Target: UPF0434 protein GX446_02345: MIDTKLLEILACPACDSRPPVTLDGDTLACAECGRRYPIRDGIPIMLVDEAILPDQGGHETSGSSGT

Starting nanobody, numbered sequentially along the chain: QVQLVESGGGLVQAGGSLRLSCAASGRTSSIAANGWFRQAPGKERDIVAAINAHTGWTYYADSVKGRFTISRDNAKNTVYLQMNSLKPEDTAVYYCNALFIDARSYRLYESWGQGTQVTVSS

Predicted structure:
């Protein structure tokens, strides 16, 4: 079993409170802000600029910026 | 996978200093965090310090705060534990640890070094 303090050092870089992230599929997810940090080829990308933002309803730029 | 090799342990008098090294090899870019643990005879293995491999954030157990410093040299894939003001209570086998993501399963795994003995005489 992985030590809790070791897991807690994997903290959300976007949050001042440094909440721990959890492994959720191919992302490391923050329960506080909802950001998900991608894991590419087994490499965690814990950068705010690379974070996947949470779905908070239909206000994101879906359907218009990819054309 | 990730392989770890500790070095730098030994015998030191109380009040002395020692620097432990932990060299990583293999898929070292998959390492998310590093830790140092210790286990005295007849006791459980306890975390001493941890470092986030990407942000550089650190954690220290209360018993070592202000005396021990964890650091990471990304160019050498090596983690260090600088131990100052050593006490007999610090006597233990010290293990380095890497928390890494397995590229096949996308799960967190640990890799451990072989351990290095630190003995602090009074």
């Amino acid at each position: 079993m992985i030590d809790t303090k070791l897991l807690e050092i994997l903290a959300c870089p976007a949050c001042d409170s440094r909440p721990p992230v959890t492994l959720d599929g191919d992302t490391l997810a923050c329960a506080e802000c909802g950001r998900r940090y991608p894991i590419r080829d087994g490499i965690p990308i814990m950068l705010v600029d690379e974070a996947i933002l949470p779905d908070q309803g239909g206000h994101e730029t879906s359907g218009s910026s990819g054309t | 996978q990730v392989q770890l090799v500790e070095s730098g342990g030994g015998l030191v008098q109380a009040g002395g200093s020692l620097r432990l090294s932990c060299a990583a090899s293999g898929r070292t870019s998959s390492i998310a965090a590093n830790g140092w643990f210790r286990q005295a005879p007849g006791k459980e293995r306890d975390i001493v310090a941890a470092i986030n491999a990407h942000t550089g954030w650190t954690y220290y157990a209360d018993s070592v705060k202000g005396r021990f410093t964890i650091s990471r040299d990304n160019a050498k894939n090596t983690v260090y534990l600088q131990m100052n003001s050593l006490k007999p209570e610090d006597t233990a086998v010290y293990y380095c640890n890497a928390l890494f993501i397995d590229a096949r399963s996308y799960r967190l795994y640990e890799s451990w070094g072989q351990g290095t003995q630190v003995t602090v005489s009074s």

Every statement about binding here rests on computed structure predictions, not on laboratory measurement.

### Step 1: E110R

The first mutation, E110R, replaced an acidic CDR3 residue with a basic one. It underperformed the starting design in silico, so E110 was kept. In the starting model, the binder's E110 lay against I2 near the N-terminus of the target. R110 had no reliably modelled position, so that contact could not be counted on. The reversal of charge may have been unfavourable here, with the target's own basic K5 not far away in sequence.

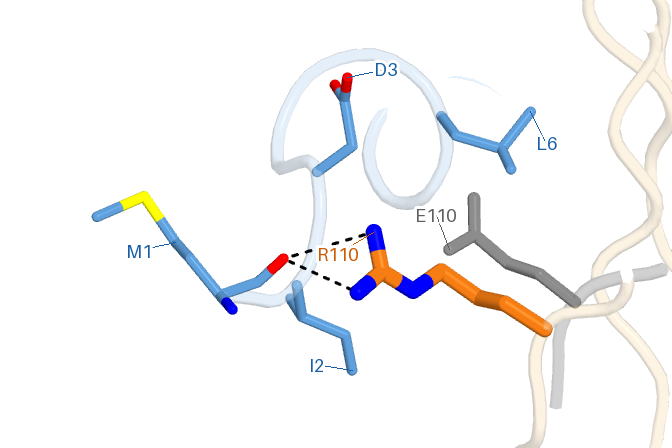
E110R, with the old side chain in gray, the new one in orange and target residues M1, I2, D3 and L6 in blue. Only one of the repeated predictions is pictured each time, with dashes for its possible hydrogen bonds; the text follows the consensus of the predictions, so the two can differ.

### Step 2: W57R

In CDR2, W57R exchanged a large aromatic side chain for a long, positively charged one. It outperformed the starting design by a wide margin in silico and became the current lead. W57 had covered the target's A11, C12, P13 and R18; R57 sat against I9 and P20 instead. The whole pose shifted. T55 gained contact with the target's R18, while Y106 reached L47 and formed a backbone-to-backbone H-bond with M46. Contacts from S29, A32 and H54 were lost. The gain probably reflects this wider rearrangement, not the new side chain alone.

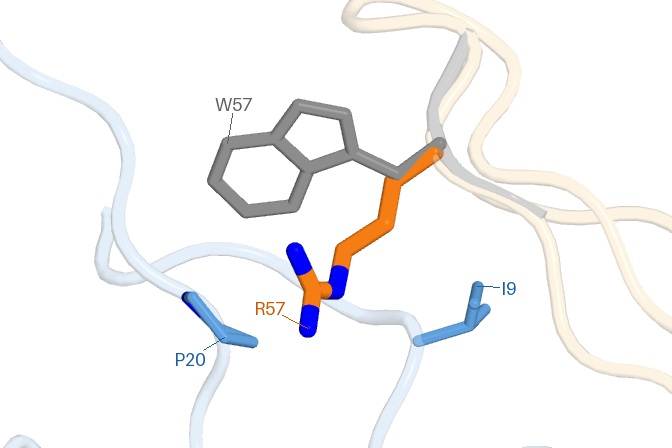
W57R, with the old binder laid onto the new pose and target residues I9 and P20 drawn.

### Step 3: L108I

L108I swapped one aliphatic CDR3 residue for another of the same size. The mutant outperformed the current lead in silico and replaced it. L108 had touched the target's L10 and P44; I108 kept P44, gave up L10 and took up M46. The backbone H-bond between position 108 and P44 survived, and the neighbouring Y109 gained contact with I43. Both side chains are equally greasy, so the benefit may lie in which target residues were met, though the contacts do not prove it.

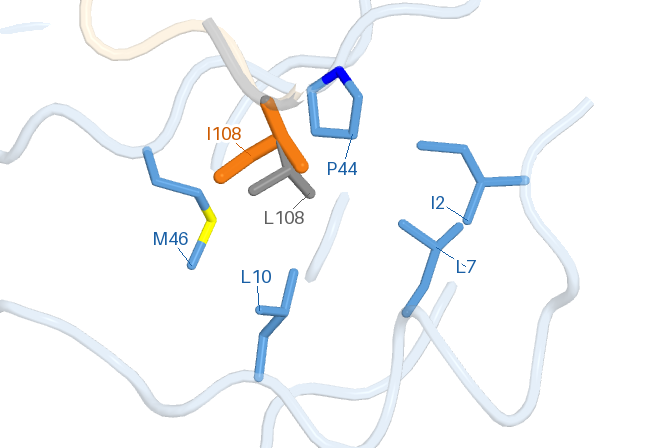
L108I, with target residues I2, L7, L10, P44 and M46 drawn.

### Step 4: I108R

The same position was then given a charged side chain, I108R. This underperformed the current lead severely in silico, and I108 stayed. Contact was not lacking: R108 lay against the target's I43, P44 and I45, and its side chain formed an H-bond to the backbone of P44. However, the backbone-to-backbone H-bond from position 108 was gone, as was the one between Y106 and M46. A likely reason is that a positive charge is poorly suited to such a hydrophobic stretch of the target.

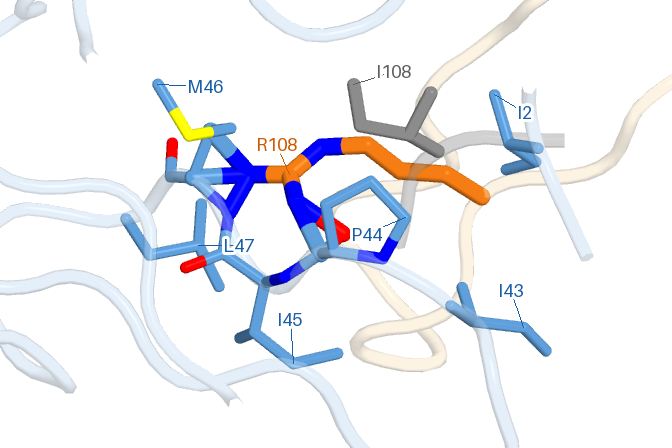
I108R, with target residues I2, I43, P44, I45, M46 and L47 drawn.

### Step 5: A32L + Y106G

Two mutations were made together: A32L in CDR1 and Y106G in CDR3. The pair outperformed the current lead in silico and was carried forward. A32 had only grazed the target's L10, whereas the larger L32 made firm hydrophobic contact with it. At 106, removing the aromatic side chain cost the contact with L47 but left the backbone H-bond to M46 intact. The added greasy contact at L10 may have helped, but the two mutations were never separated.

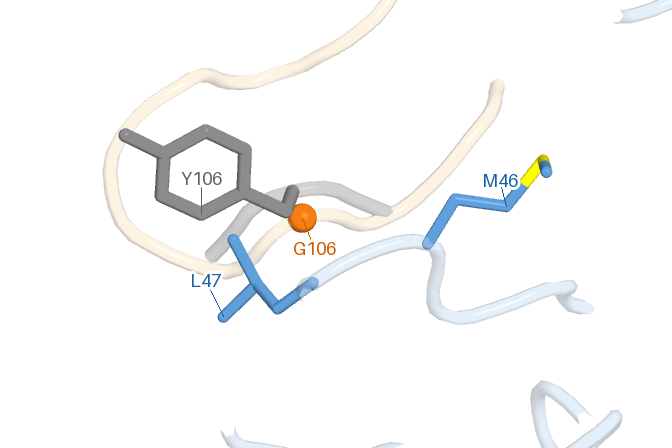
Y106G, with target residues M46 and L47 drawn.

### Step 6: A103L

A103L enlarged a small CDR3 side chain. It performed on a par with the current lead in silico and was not adopted. A103 had made only marginal contact with the target's L47, and L103 did no better. The extra hydrophobic bulk apparently found nothing to cover, which would fit the flat result.

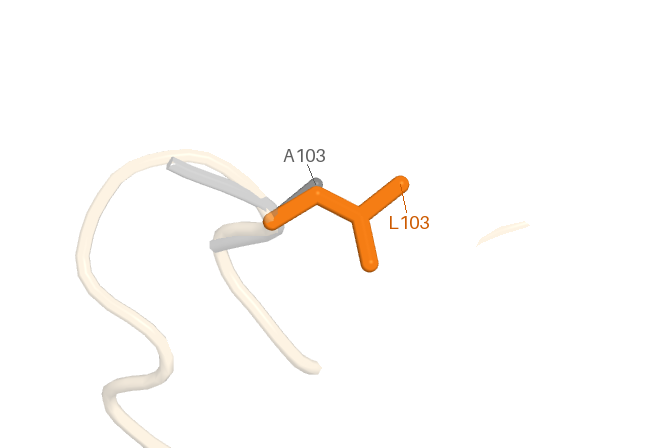
A103L, where no target residue is close enough to be drawn.

### Step 7: R107W

With R107W, a basic CDR3 residue became a bulky aromatic one. The mutant underperformed the current lead in silico, and R107 was retained. R107 rested against the target's I43; W107 kept that contact and added I45. On contacts alone this looks like an improvement, so they do not explain the poorer result.

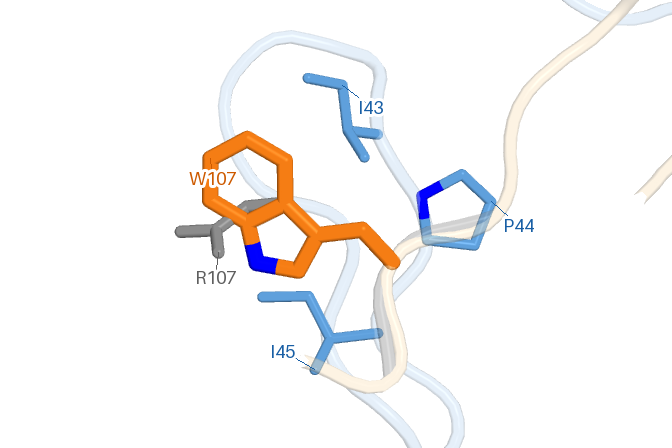
R107W, with target residues I43, P44 and I45 drawn.

### Step 8: S105T + I108L

S105T was combined with I108L, which restored the original leucine at 108. The double mutant underperformed the current lead in silico and was set aside. Residue 105 stayed at the fringe of the target's I45 and L47 before and after. L108 kept both the contacts with P44 and M46 and the backbone H-bond to P44. With the listed contacts unchanged, they offer no explanation, and the loss cannot be assigned to either mutation.

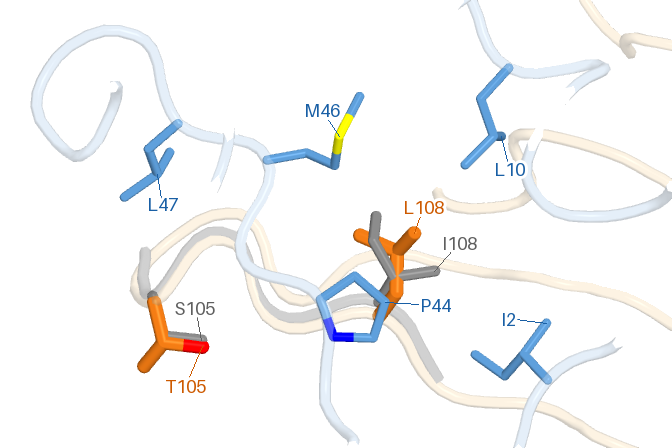
I108L and S105T, with target residues I2, L10, P44, M46 and L47 drawn.

### Step 9: L99I + E110V

Two CDR3 positions changed here, L99I and E110V. Together they underperformed the current lead by a wide margin in silico, and neither was kept. L99 had filled the space beside the target's I2, L6 and L10; I99 held on to L6 and L10 only. V110 had no lasting contact with the target, whereas E110 had touched I2. A new contact between R107 and I45 did not compensate. The shared loss at I2 may have mattered, but the two effects remain entangled.

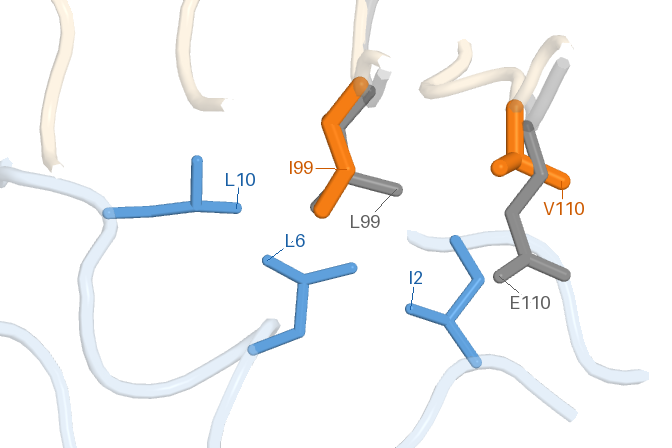
L99I and E110V, with target residues I2, L6 and L10 drawn.

### Step 10: I108V

I108V trimmed the side chain slightly while keeping it aliphatic. It matched the current lead in silico, so I108 remained. V108 preserved the contacts with the target's P44 and M46 and the backbone H-bond to P44. The two residues are similar in size and polarity, which plausibly accounts for the near-identical result.

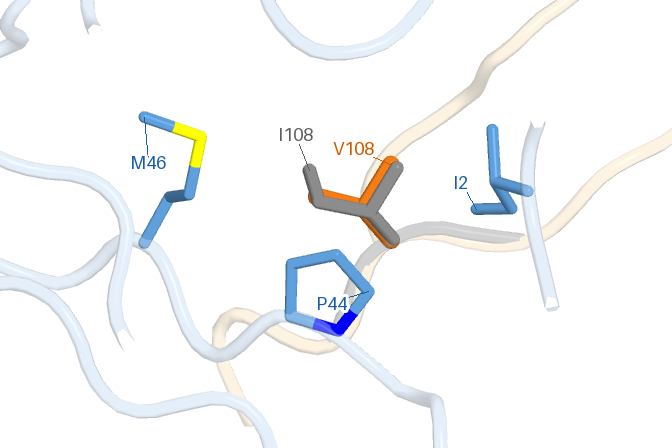
I108V, with target residues I2, P44 and M46 drawn.

### Step 11: S105E + I108L

This step paired S105E, which introduced a negative charge, with another return to leucine, I108L. The combination underperformed the current lead in silico and was dropped. E105 still only skirted the target's I45 and L47, and L108 retained its contacts with P44 and M46 along with its backbone H-bond. R107 even gained contact with I45. The contacts therefore do not account for the loss, nor do they show which mutation caused it.

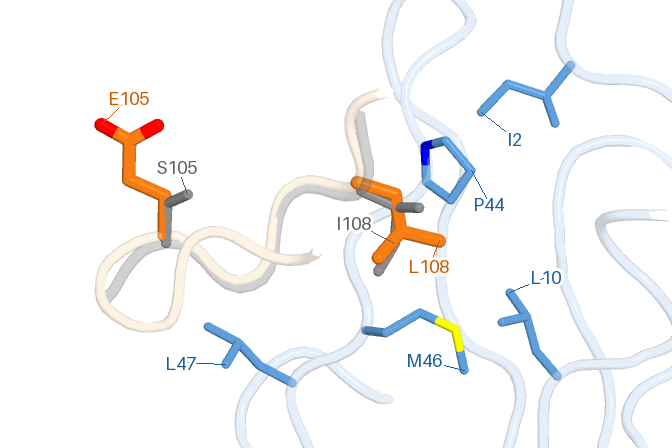
I108L and S105E, with target residues I2, L10, P44, M46 and L47 drawn.

### Step 12: T58W + N97H

T58W in CDR2 was tested with N97H at the start of CDR3. The pair underperformed the current lead in silico, leaving T58 and N97 in place. W58 came no closer to the target's I9 than T58 had, despite its size. H97 settled against L6, which N97 had merely approached, and Y59 gained I9. In exchange, the framework residue I47 lost its contact with L6. The larger side chains may have disturbed that hydrophobic contact, but their effects were not separated.

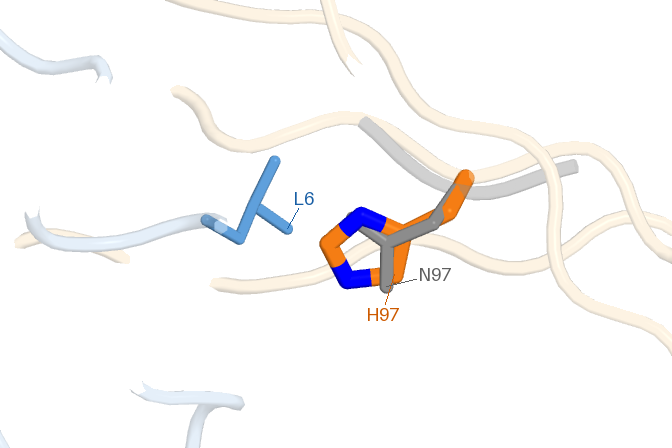
N97H, with target residue L6 drawn.

### Step 13: I51Y

I51Y placed an aromatic residue in CDR2. It scored level with the current lead in silico, and I51 was kept. Both I51 and Y51 stood at the margin of the target's I9 without settling against it. This suggests that the position contributes little directly, whichever of the two side chains it carries.

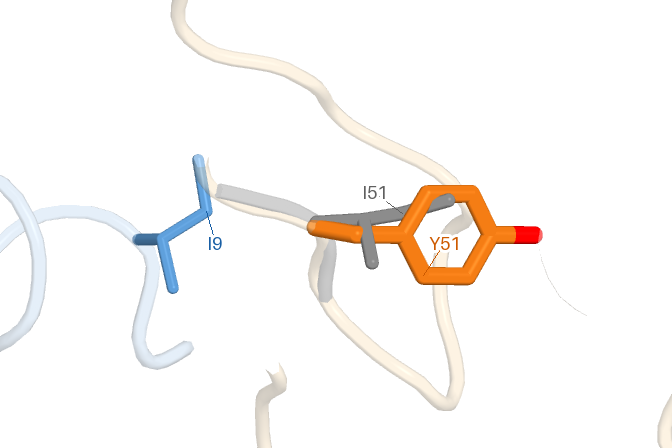
I51Y, with target residue I9 drawn.

### Step 14: T58S + L99F

T58S, a small polar exchange, accompanied L99F, which put an aromatic ring in place of leucine. The double mutant underperformed the current lead badly in silico and was rejected. S58 remained peripheral to the target's I9, as T58 had been. F99 kept I2, L6 and L10 and added L7, yet E110 lost its contact with I2. The bulkier ring may have displaced E110, although the pairing leaves the cause uncertain.

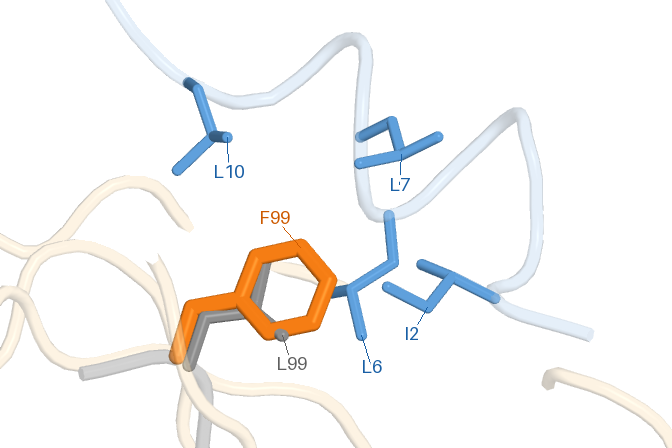
L99F, with target residues I2, L6, L7 and L10 drawn.

### Step 15: E110K

E110K again put a positive charge at the end of CDR3. It underperformed the current lead in silico, so E110 stayed. E110 had rested against the target's I2; K110 made only faint contact with M1 and I2. As with arginine at this position, the change from negative to positive charge is a plausible cause.

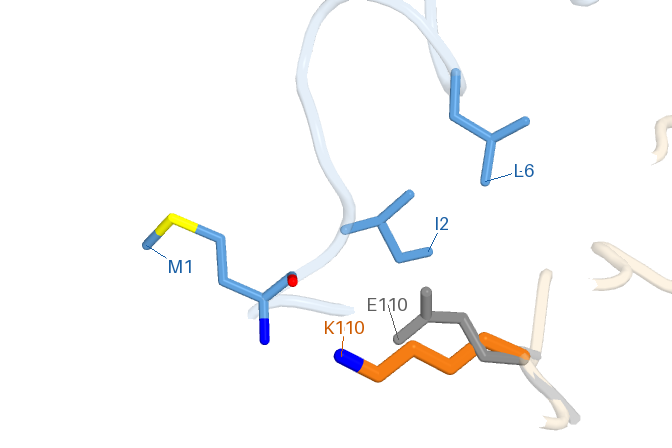
E110K, with target residues M1, I2 and L6 drawn.

### Step 16: Y109D

Y109D replaced a large aromatic CDR3 residue with a small acidic one. The mutant underperformed the current lead by a wide margin in silico and was discarded. Y109 had made only slight contact with the target's I43, and D109 had none that persisted. The backbone H-bond between the nearby G106 and M46 also disappeared. A negative charge beside this hydrophobic part of the target probably fitted poorly.

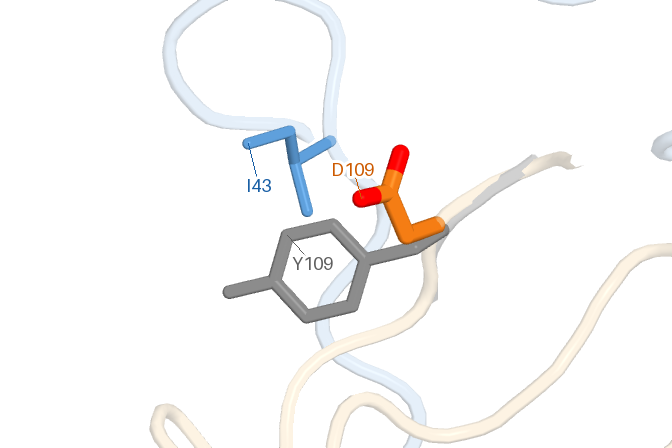
Y109D, with target residue I43 drawn.

### Step 17: R57I + I108L

R57I removed the charge gained earlier in CDR2, and I108L accompanied it. The pair underperformed the current lead in silico, so both original residues were kept. R57 had covered the target's I9 and P20, while the shorter I57 scarcely met I9. L108 kept its contacts with P44 and M46 and its backbone H-bond. The lost reach at 57 may have contributed, but leucine at 108 was present too.

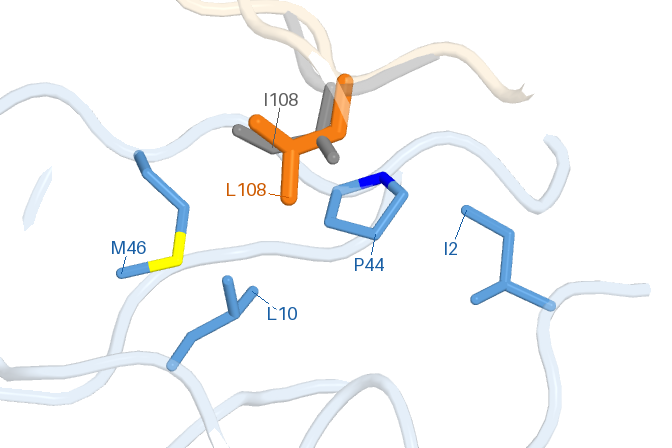
I108L, with target residues I2, L10, P44 and M46 drawn.

### Step 18: R104Q

R104Q exchanged a charged CDR3 side chain for a neutral polar one. It equalled the current lead in silico and was not carried forward. Both R104 and Q104 stayed on the outskirts of the target's L47. With so little contact to alter, losing the charge seems to have had no noticeable effect.

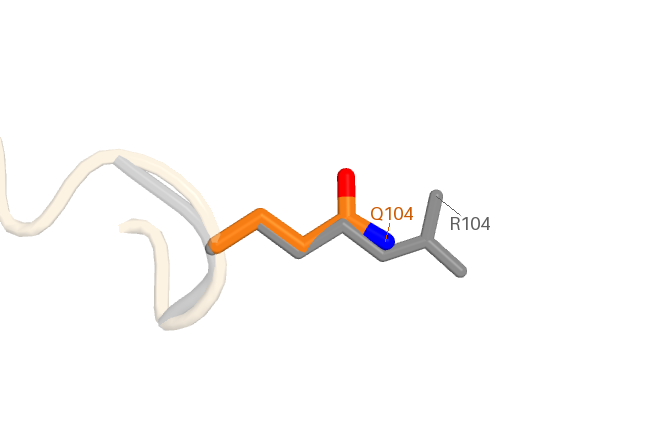
R104Q, where no target residue is close enough to be drawn.

### The final design

The best design carried A32L, W57R, Y106G and L108I, and it outperformed the starting nanobody by a wide margin in silico.

Final nanobody: QVQLVESGGGLVQAGGSLRLSCAASGRTSSILANGWFRQAPGKERDIVAAINAHTGRTYYADSVKGRFTISRDNAKNTVYLQMNSLKPEDTAVYYCNALFIDARSGRIYESWGQGTQVTVSS

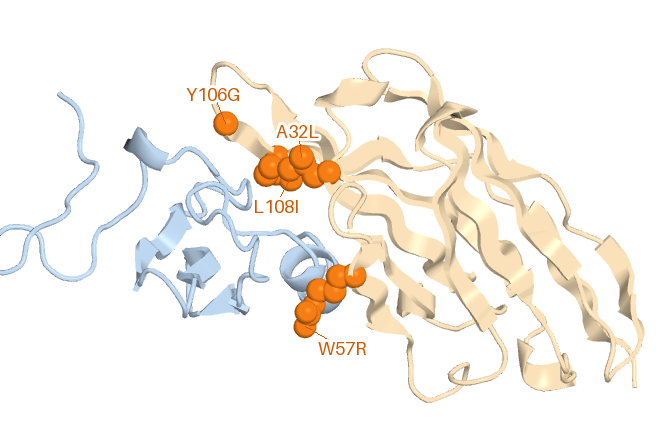
The whole final complex, with the target in pale blue, the binder in pale orange and the side chains that differ from the start as orange spheres.

### What this target favours in a binder

The predictions favour hydrophobic side chains against two greasy stretches of the target: the helical region around I2, L6 and L10, and the loop from I43 to L47.

At 108, isoleucine and valine were equivalent, leucine was less favourable and arginine much worse. The backbone H-bond to P44 accompanied all the aliphatic choices. At 99, leucine is the safest choice, since isoleucine and phenylalanine appeared only in failing pairs. L32 offers a hydrophobic contact with L10, although its benefit was never separated from that of Y106G.

Charge matters by position. R57 was strongly preferred to tryptophan, and E110 to either basic residue. R107 was preferred to tryptophan, and Y109 to aspartate. G106 shows that a backbone H-bond to M46 can persist without a side chain.

The predictions advise against charge at 108, acid at 109 and basic residues at 110. Extra contacts alone are a poor guide, as R107W showed. Positions 51, 103 and 104 tolerated the single changes tried and offer little obvious leverage.